Interviewer: The target is an XRE family transcriptional regulator from Vibrio.

Target sequence: MTDKKKPAETLSVYLDKWGVKITEVVEVSGRTRSTVDEWWRRQDLAMLDMAVSAIIFNTAVTQKAKNFAIRRKLGA

Starting nanobody, numbered sequentially along the chain: QVQLVESGGGLVQAGGSLRLSCAASGSISNFLGMGWYRQAPGKQRELVAAILISGFINYADSVKGRFTISRDNAKNTVYLQMNSLKPGDTAVYYCNLKLRENGRRQNYWGQGTQVTVSS

Modelled complex:
């Protein structure tokens, strides 16, 4: 990560600001809860915002976004 | 209550450009994001572009590189610049506002503005 972002809040509290539940992020992303927790631990706001946008605007996470997350896990 | 006023629609030839505007007024608290949806006759409403309060922007694949969403925070206004328009972009375009009230996500819709792209 290029920036220091250490929110004092938990993932659940952060998502509550959006009116979003962790379970919704898990469902829309198609990833495990552990992977979603990893996004928070690493402060991967791009992945979180992508999931939040999909939930809030009722869109599917695009295949490109899912493929990007897979590549980051496997070799990036 | 929140009111959304769209403007900028119209008839344009293929390859042309239009700029849509959506101004939000009223009591806006816990703003989450704004976006544009469109609906062509006989089709489901689909998201075209959205911008979150964080600055994250999402586009439908069909409009990437041609459409640009932007926001003017001082005016509570969102814009959609539509370039290289195709007949397939013909639809009613709806502005949408997402906010949180009492722990729940809420949204408001504009009345829609017609965009017609002639070949």

Designer: All structures and effects here are computational predictions, with no experimental confirmation.

Interviewer: The first step edits the binder's CDR2 loop: Ser54→Tyr + Phe56→Tyr. What happens?

Designer: Predicted affinity is much lower. Tyr54 still touches target Trp18 but lacks the serine's hydrogen bond to target Asp49. Phe56 lay against target Asp49, Met50 and Ser53, while Tyr56 keeps only Ser53. Either edit could be responsible.

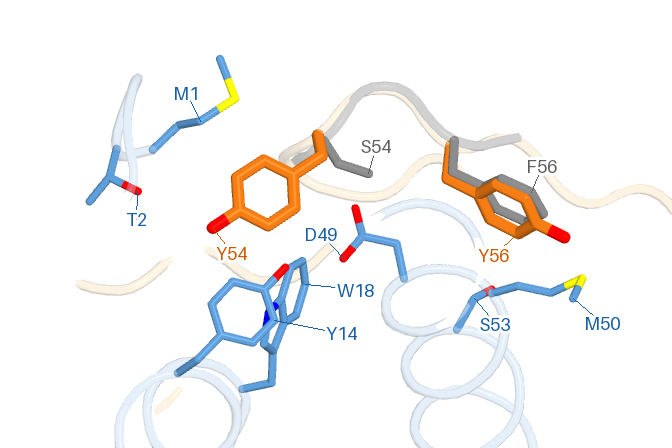
Ser54→Tyr + Phe56→Tyr near target Trp18, Asp49, Met50 and Ser53, with old side chains gray, new ones orange and target residues blue. Each close-up shows one of several predicted models, with close polar atoms joined by dashes; the description keeps to bonds found in a majority of the models.

Interviewer: What about Phe56→Ile alone?

Designer: That is predicted to weaken binding greatly. Isoleucine reaches target Asp49 but neither Met50 nor Ser53, and binder Ser54 loses its hydrogen bond. A short, branched side chain apparently cannot cover this helical surface as the flat ring does.

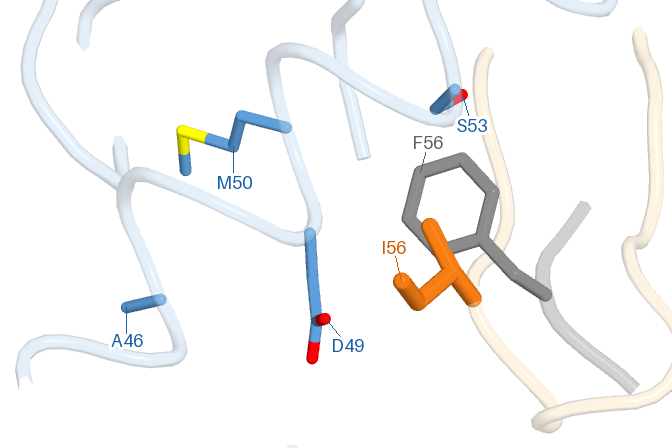
Phe56→Ile beside target Asp49, Met50 and Ser53.

Interviewer: And Ile53→Ser, in the same loop?

Designer: Predicted binding is about unchanged, so the starting design stays the current lead. Serine touches target Trp18 just as isoleucine does, suggesting that this position needs little hydrophobic bulk.

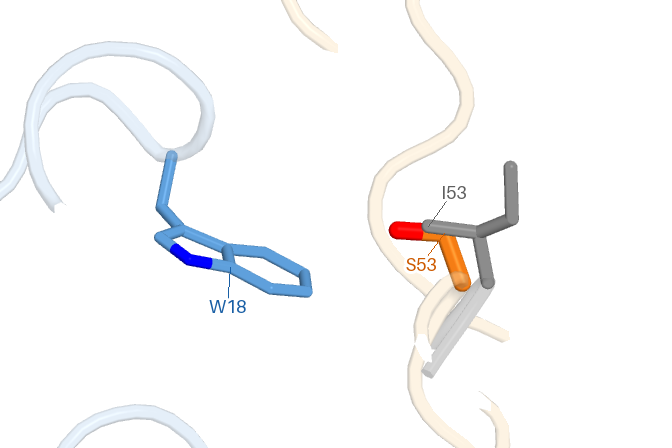
Ile53→Ser beside target Trp18.

Interviewer: Next is Phe31→Ile + Asn102→Gly, in CDR1 and CDR3.

Designer: The modelled interface improves, and this becomes the current lead. Neither position contacts the target steadily, before or after. Binder Leu52 gains a contact with target Val52, but the contacts offer no direct explanation for either edit's role.

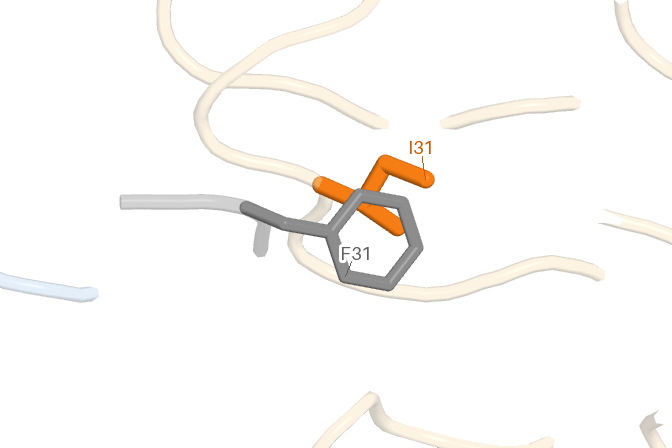
Phe31→Ile, with no target residue close enough to draw.

Interviewer: How does Ser54→Gly + Arg100→Tyr fare?

Designer: It is a poorer predicted binder. Glycine gives up the hydrogen bond to target Asp49 and only grazes Trp18. In CDR3, Tyr100 keeps contact with target Gly19 but loses arginine's salt bridge and backbone hydrogen bond to target Asp16. This step cannot separate those losses.

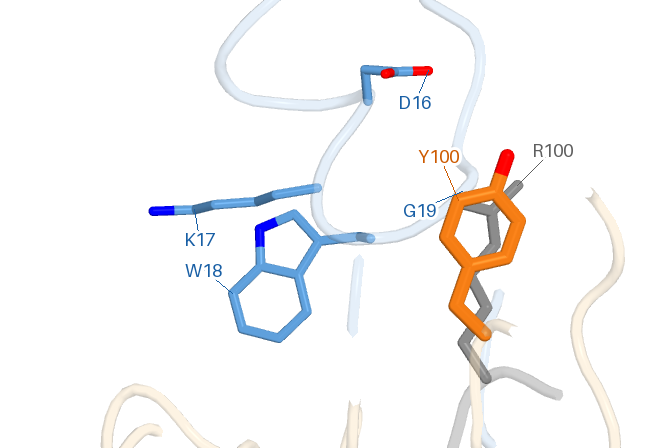
Arg100→Tyr near target Asp16 and Gly19.

Interviewer: What does Ser54→Arg do?

Designer: Predicted affinity is higher, making this the current lead. A salt bridge to target Asp49 replaces the serine's hydrogen bond, and the longer side chain touches target Leu45 as well as Trp18. Arginine probably suits the site by offering a hydrocarbon stem to the hydrophobic residues and a positive tip to the carboxylate.

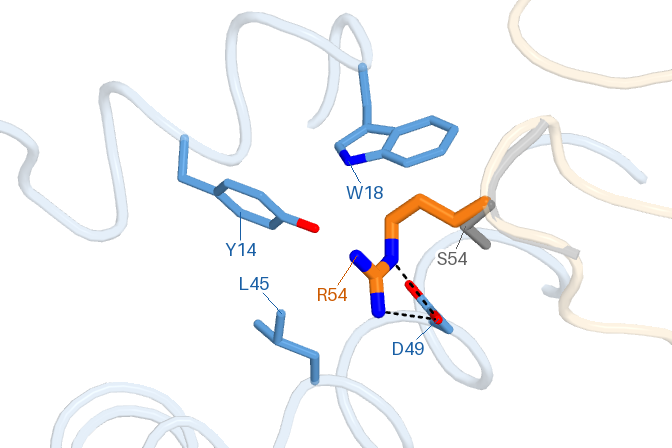
Ser54→Arg among target Trp18, Leu45 and Asp49.

Interviewer: Now Phe56→Leu + Asn58→Gln + Lys98→Gly + Arg100→Asn, across CDR2 and CDR3.

Designer: The modelled interface deteriorates sharply, and the binder has no reliable placement. The edits remove the ring at 56, which in the current lead also reaches target Phe68, the lysine lying against target Ile56 and Phe57, and the salt bridge to target Asp16. Binder Asn58 had little contact to lose.

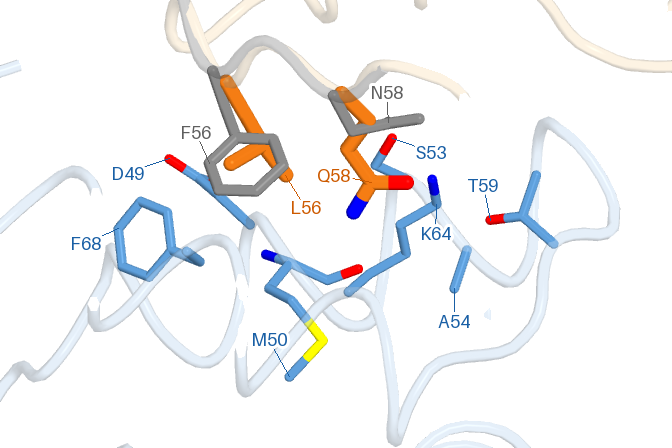
Phe56→Leu + Asn58→Gln near target Asp49, Met50, Ser53 and Phe68.

Interviewer: And Phe56→Asp?

Designer: It is predicted to impair binding severely. Aspartate holds none of the ring's contacts, and binder framework residues Tyr37 and Leu47 stop packing against target Phe57. Beyond the lost hydrophobic surface, a negative charge near target Asp49 is probably unwelcome.

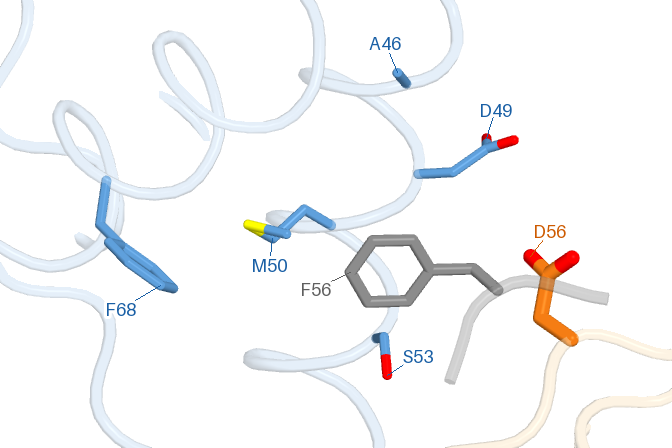
Phe56→Asp near target Asp49, Met50, Ser53 and Phe68.

Interviewer: What comes of Arg100→Leu + Gln106→Glu in CDR3?

Designer: Predicted affinity is essentially level, and the current lead stays. Leucine trades the bonds to target Asp16 for contact with target Lys17, while position 106 has no steady contact either way. The Asp16 salt bridge therefore looks dispensable.

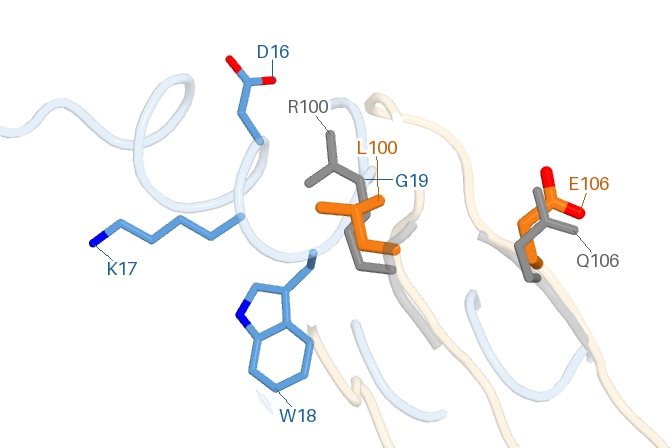
Arg100→Leu + Gln106→Glu, with target Asp16, Lys17 and Gly19.

Interviewer: Then Gly33→Ile + Arg105→Ser?

Designer: This is a far poorer predicted binder, with no dependable pose. Arg105 in CDR3 hydrogen-bonded to the backbone of target Gly19 and touched target Ile56, a reach serine probably lacks. Gly33 in CDR1 sits just beside target Phe57, where isoleucine might also crowd the interface.

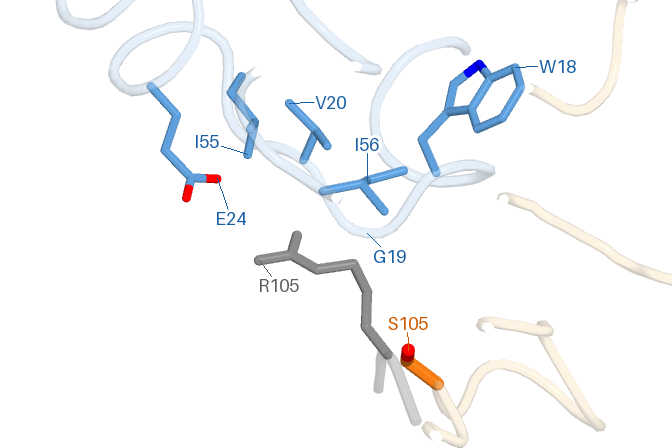
Arg105→Ser near target Gly19, Glu24 and Ile56.

Interviewer: How about Asn58→Phe + Lys98→Asn?

Designer: Predicted affinity is far lower. Phe58 only brushes target Ser53, as asparagine did. Asn98 keeps the lysine's contact with target Ile56 but not Phe57. Binder Leu52, Arg54 and Arg105 also shed contacts, so the disturbance spreads, though which edit causes it is unclear.

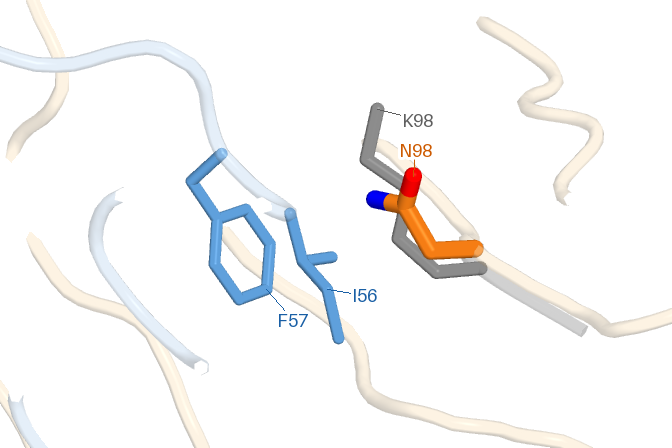
Lys98→Asn beside target Ile56 and Phe57.

Interviewer: And Tyr59→Asn, at the end of CDR2?

Designer: The modelled interface is about as good as before, and the edit is not kept. Neither side chain contacts the target steadily, which fits the lack of effect.

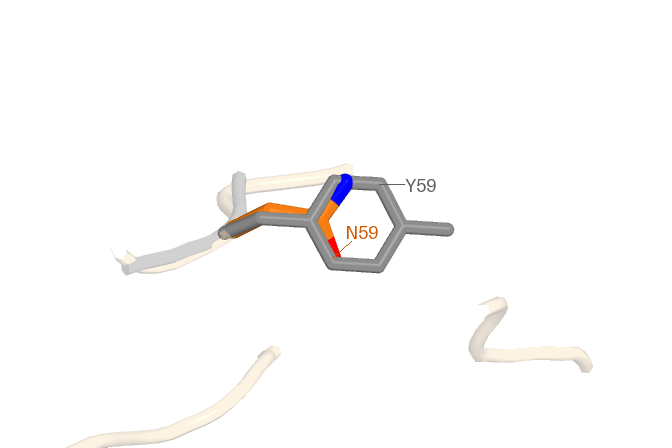
Tyr59→Asn, with no target residue within drawing range.

Interviewer: Next comes Gly35→Asn + Arg54→Lys + Phe56→Met + Arg105→Lys.

Designer: Together they are predicted to weaken binding drastically, leaving the pose uncertain. The lysines keep the charge but lack the broad hydrogen-bonding tips that met target Asp49 and Gly19. Methionine replaces the flat ring, and Asn35 adds bulk in CDR1 near target Phe57. Any of these could contribute.

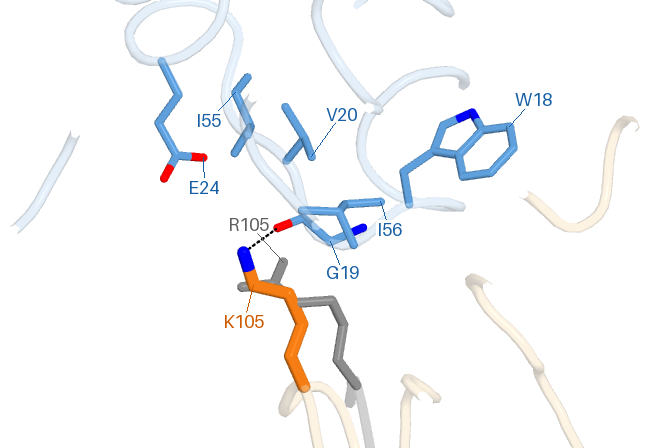
Arg105→Lys near target Gly19, Glu24 and Ile56.

Interviewer: What of Gly35→Thr + Phe56→Leu?

Designer: The modelled interface deteriorates badly, with no trustworthy pose. Leucine may fail to cover target Met50, Ser53 and Phe68, echoing the isoleucine result. Threonine could also be too large where glycine lay close to target Phe57.

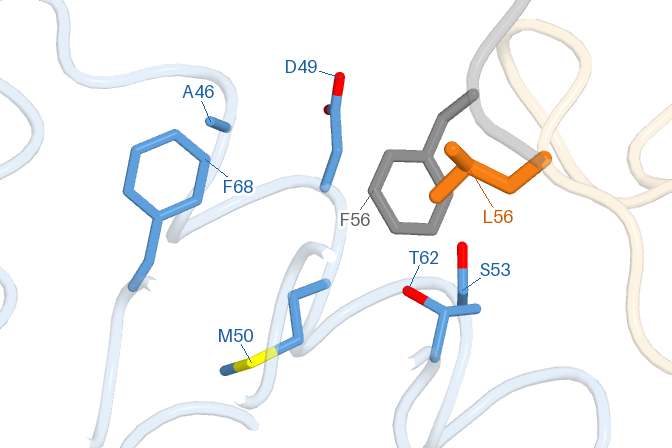
Phe56→Leu near target Asp49, Met50, Ser53 and Phe68.

Interviewer: And Leu32→Val + Gly33→Asp + Arg54→Lys + Arg100→Lys?

Designer: Predicted affinity is much lower, and the binder finds no convincing position. Valine shortens a CDR1 side chain that spanned target Trp18 and Ile56, and aspartate puts charge near target Phe57. The lysines could in principle still pair with target Asp49 and Asp16, but without a pose that stays unknown.

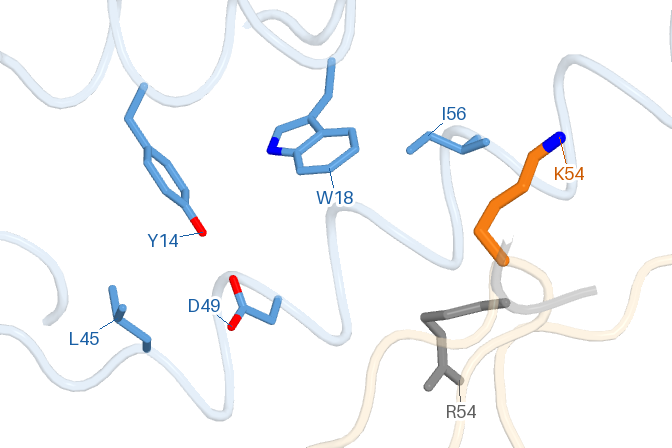
Arg54→Lys near target Trp18, Leu45 and Asp49.

Interviewer: What happens with Arg54→Leu + Phe56→Ala?

Designer: That pair is predicted to impair binding heavily, and no clear pose emerges. Leucine cannot form the salt bridge to target Asp49, and alanine removes the ring from target Met50 and Ser53. CDR2 probably loses much of its hold on that helix.

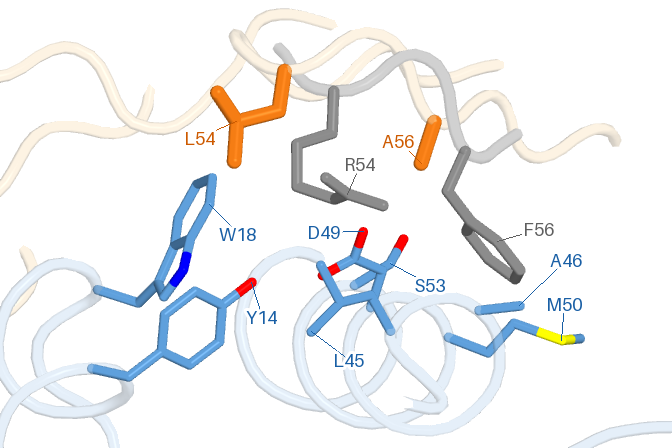
Arg54→Leu + Phe56→Ala near target Trp18, Asp49, Met50 and Ser53.

Interviewer: Now Ile57→Ala in CDR2, with Lys98→Asn + Arg100→Leu + Glu101→Arg in CDR3.

Designer: This is a better predicted binder and becomes the current lead. Asn98 keeps target Ile56 but lets go of Phe57, and Leu100 swaps target Asp16 and Gly19 for Lys17. Binder positions 57 and 101 make no steady contact, so the contacts do not explain the gain. Since Asn98 is tolerated here, Phe58 looks the likelier problem in their earlier pairing, although the surrounding sequence differs.

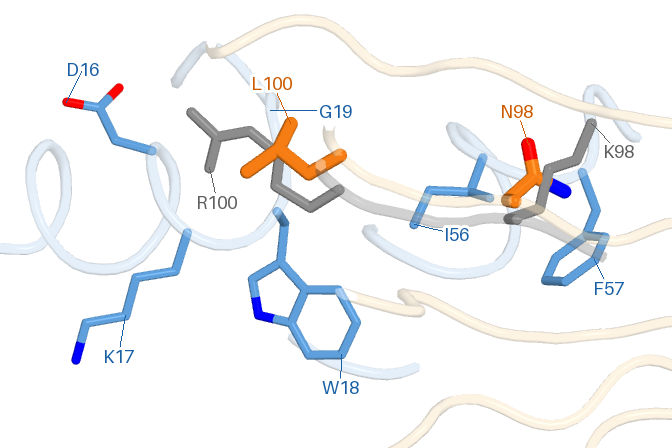
Lys98→Asn + Arg100→Leu near target Asp16, Lys17, Ile56 and Phe57.

Interviewer: How does Leu32→Trp + Leu52→Asp + Phe56→Lys + Asn98→Trp do?

Designer: It is a much poorer predicted binder, whose placement is unresolved. Leu52 in CDR2 nestled among target Trp18, Asp49, Val52 and Ser53, where aspartate would likely bury a charge beside another acid. The ring at 56 goes too, and the tryptophans may crowd target Ile56.

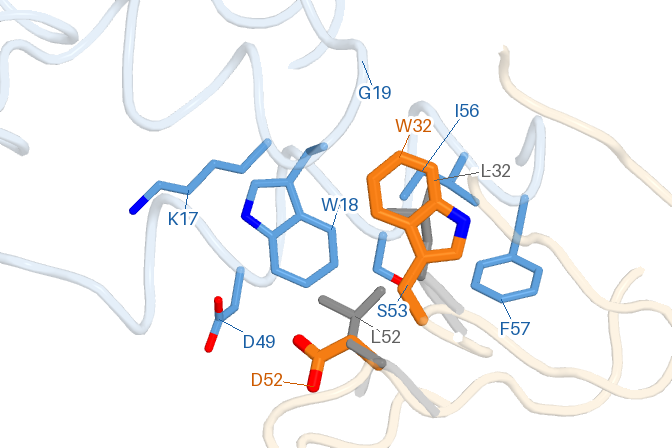
Leu32→Trp + Leu52→Asp near target Trp18, Asp49, Ser53 and Ile56.

Interviewer: And Met34→Val + Leu52→Tyr + Asn96→Arg + Arg105→Asn?

Designer: Predicted affinity is far lower, again without a credible pose. Tyrosine may not fit the leucine's space, and Asn105 cannot reproduce the salt bridge that Arg105 makes to target Glu24 in the current lead. Binder Met34 and Asn96 only skimmed target Phe57. No single edit can be blamed.

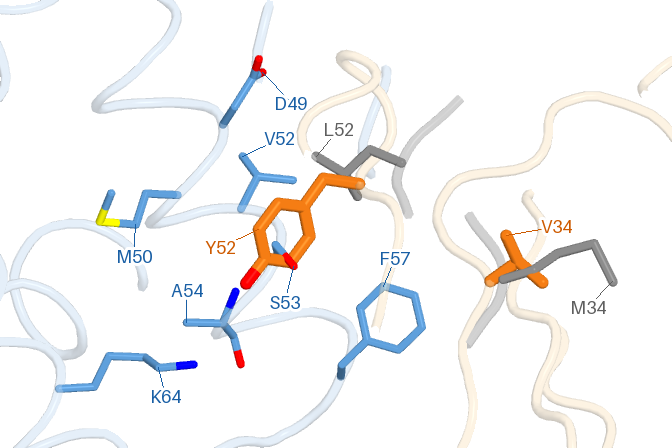
Met34→Val + Leu52→Tyr near target Asp49, Val52, Ser53 and Phe57.

Interviewer: Which design is best overall?

Designer: The current lead, carrying Phe31→Ile + Ser54→Arg + Ile57→Ala + Lys98→Asn + Arg100→Leu + Glu101→Arg + Asn102→Gly. It is a far better predicted binder than the start, with a confidently modelled interface.

Its sequence is: QVQLVESGGGLVQAGGSLRLSCAASGSISNILGMGWYRQAPGKQRELVAAILIRGFANYADSVKGRFTISRDNAKNTVYLQMNSLKPGDTAVYYCNLNLLRGGRRQNYWGQGTQVTVSS

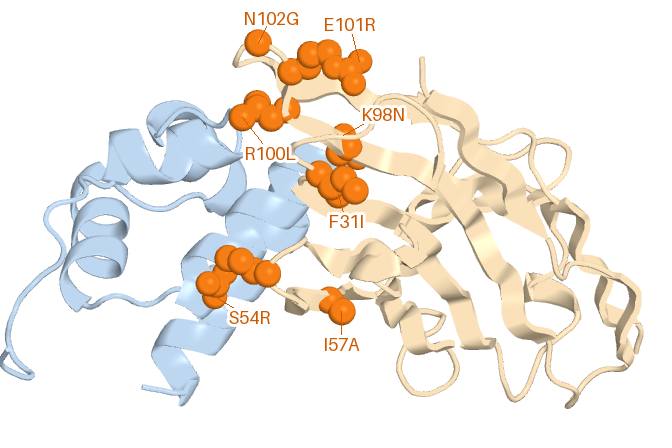
The whole final complex, with the target pale blue, the binder pale orange and side chains that differ from the start as orange spheres.

Interviewer: So what does this target want from a binder?

Designer: The predictions favor hydrophobic cover of its helices, supported by well-placed positive charges. The clearest preferences are phenylalanine at binder position 56, over target Asp49, Met50 and Ser53, and arginine at 54, pairing with target Asp49 beside Trp18 and Leu45.

Binder Leu32 and Leu52 flank target Trp18, and Arg105 reaches target Gly19 and Glu24. They look worth keeping, though they were only changed alongside other edits. Framework Tyr37 and Leu47, with Ala50, meet target Phe57 and were never varied. Binder positions 53, 59 and 100 appear more forgiving, and 98 can accept asparagine.

The predictions argue against replacing Phe56, especially with a shorter or acidic side chain. More tentatively, they disfavor enlarging binder Gly33 or Gly35 beside target Phe57, placing a bulky ring at 58, or putting charge or extra bulk at 52.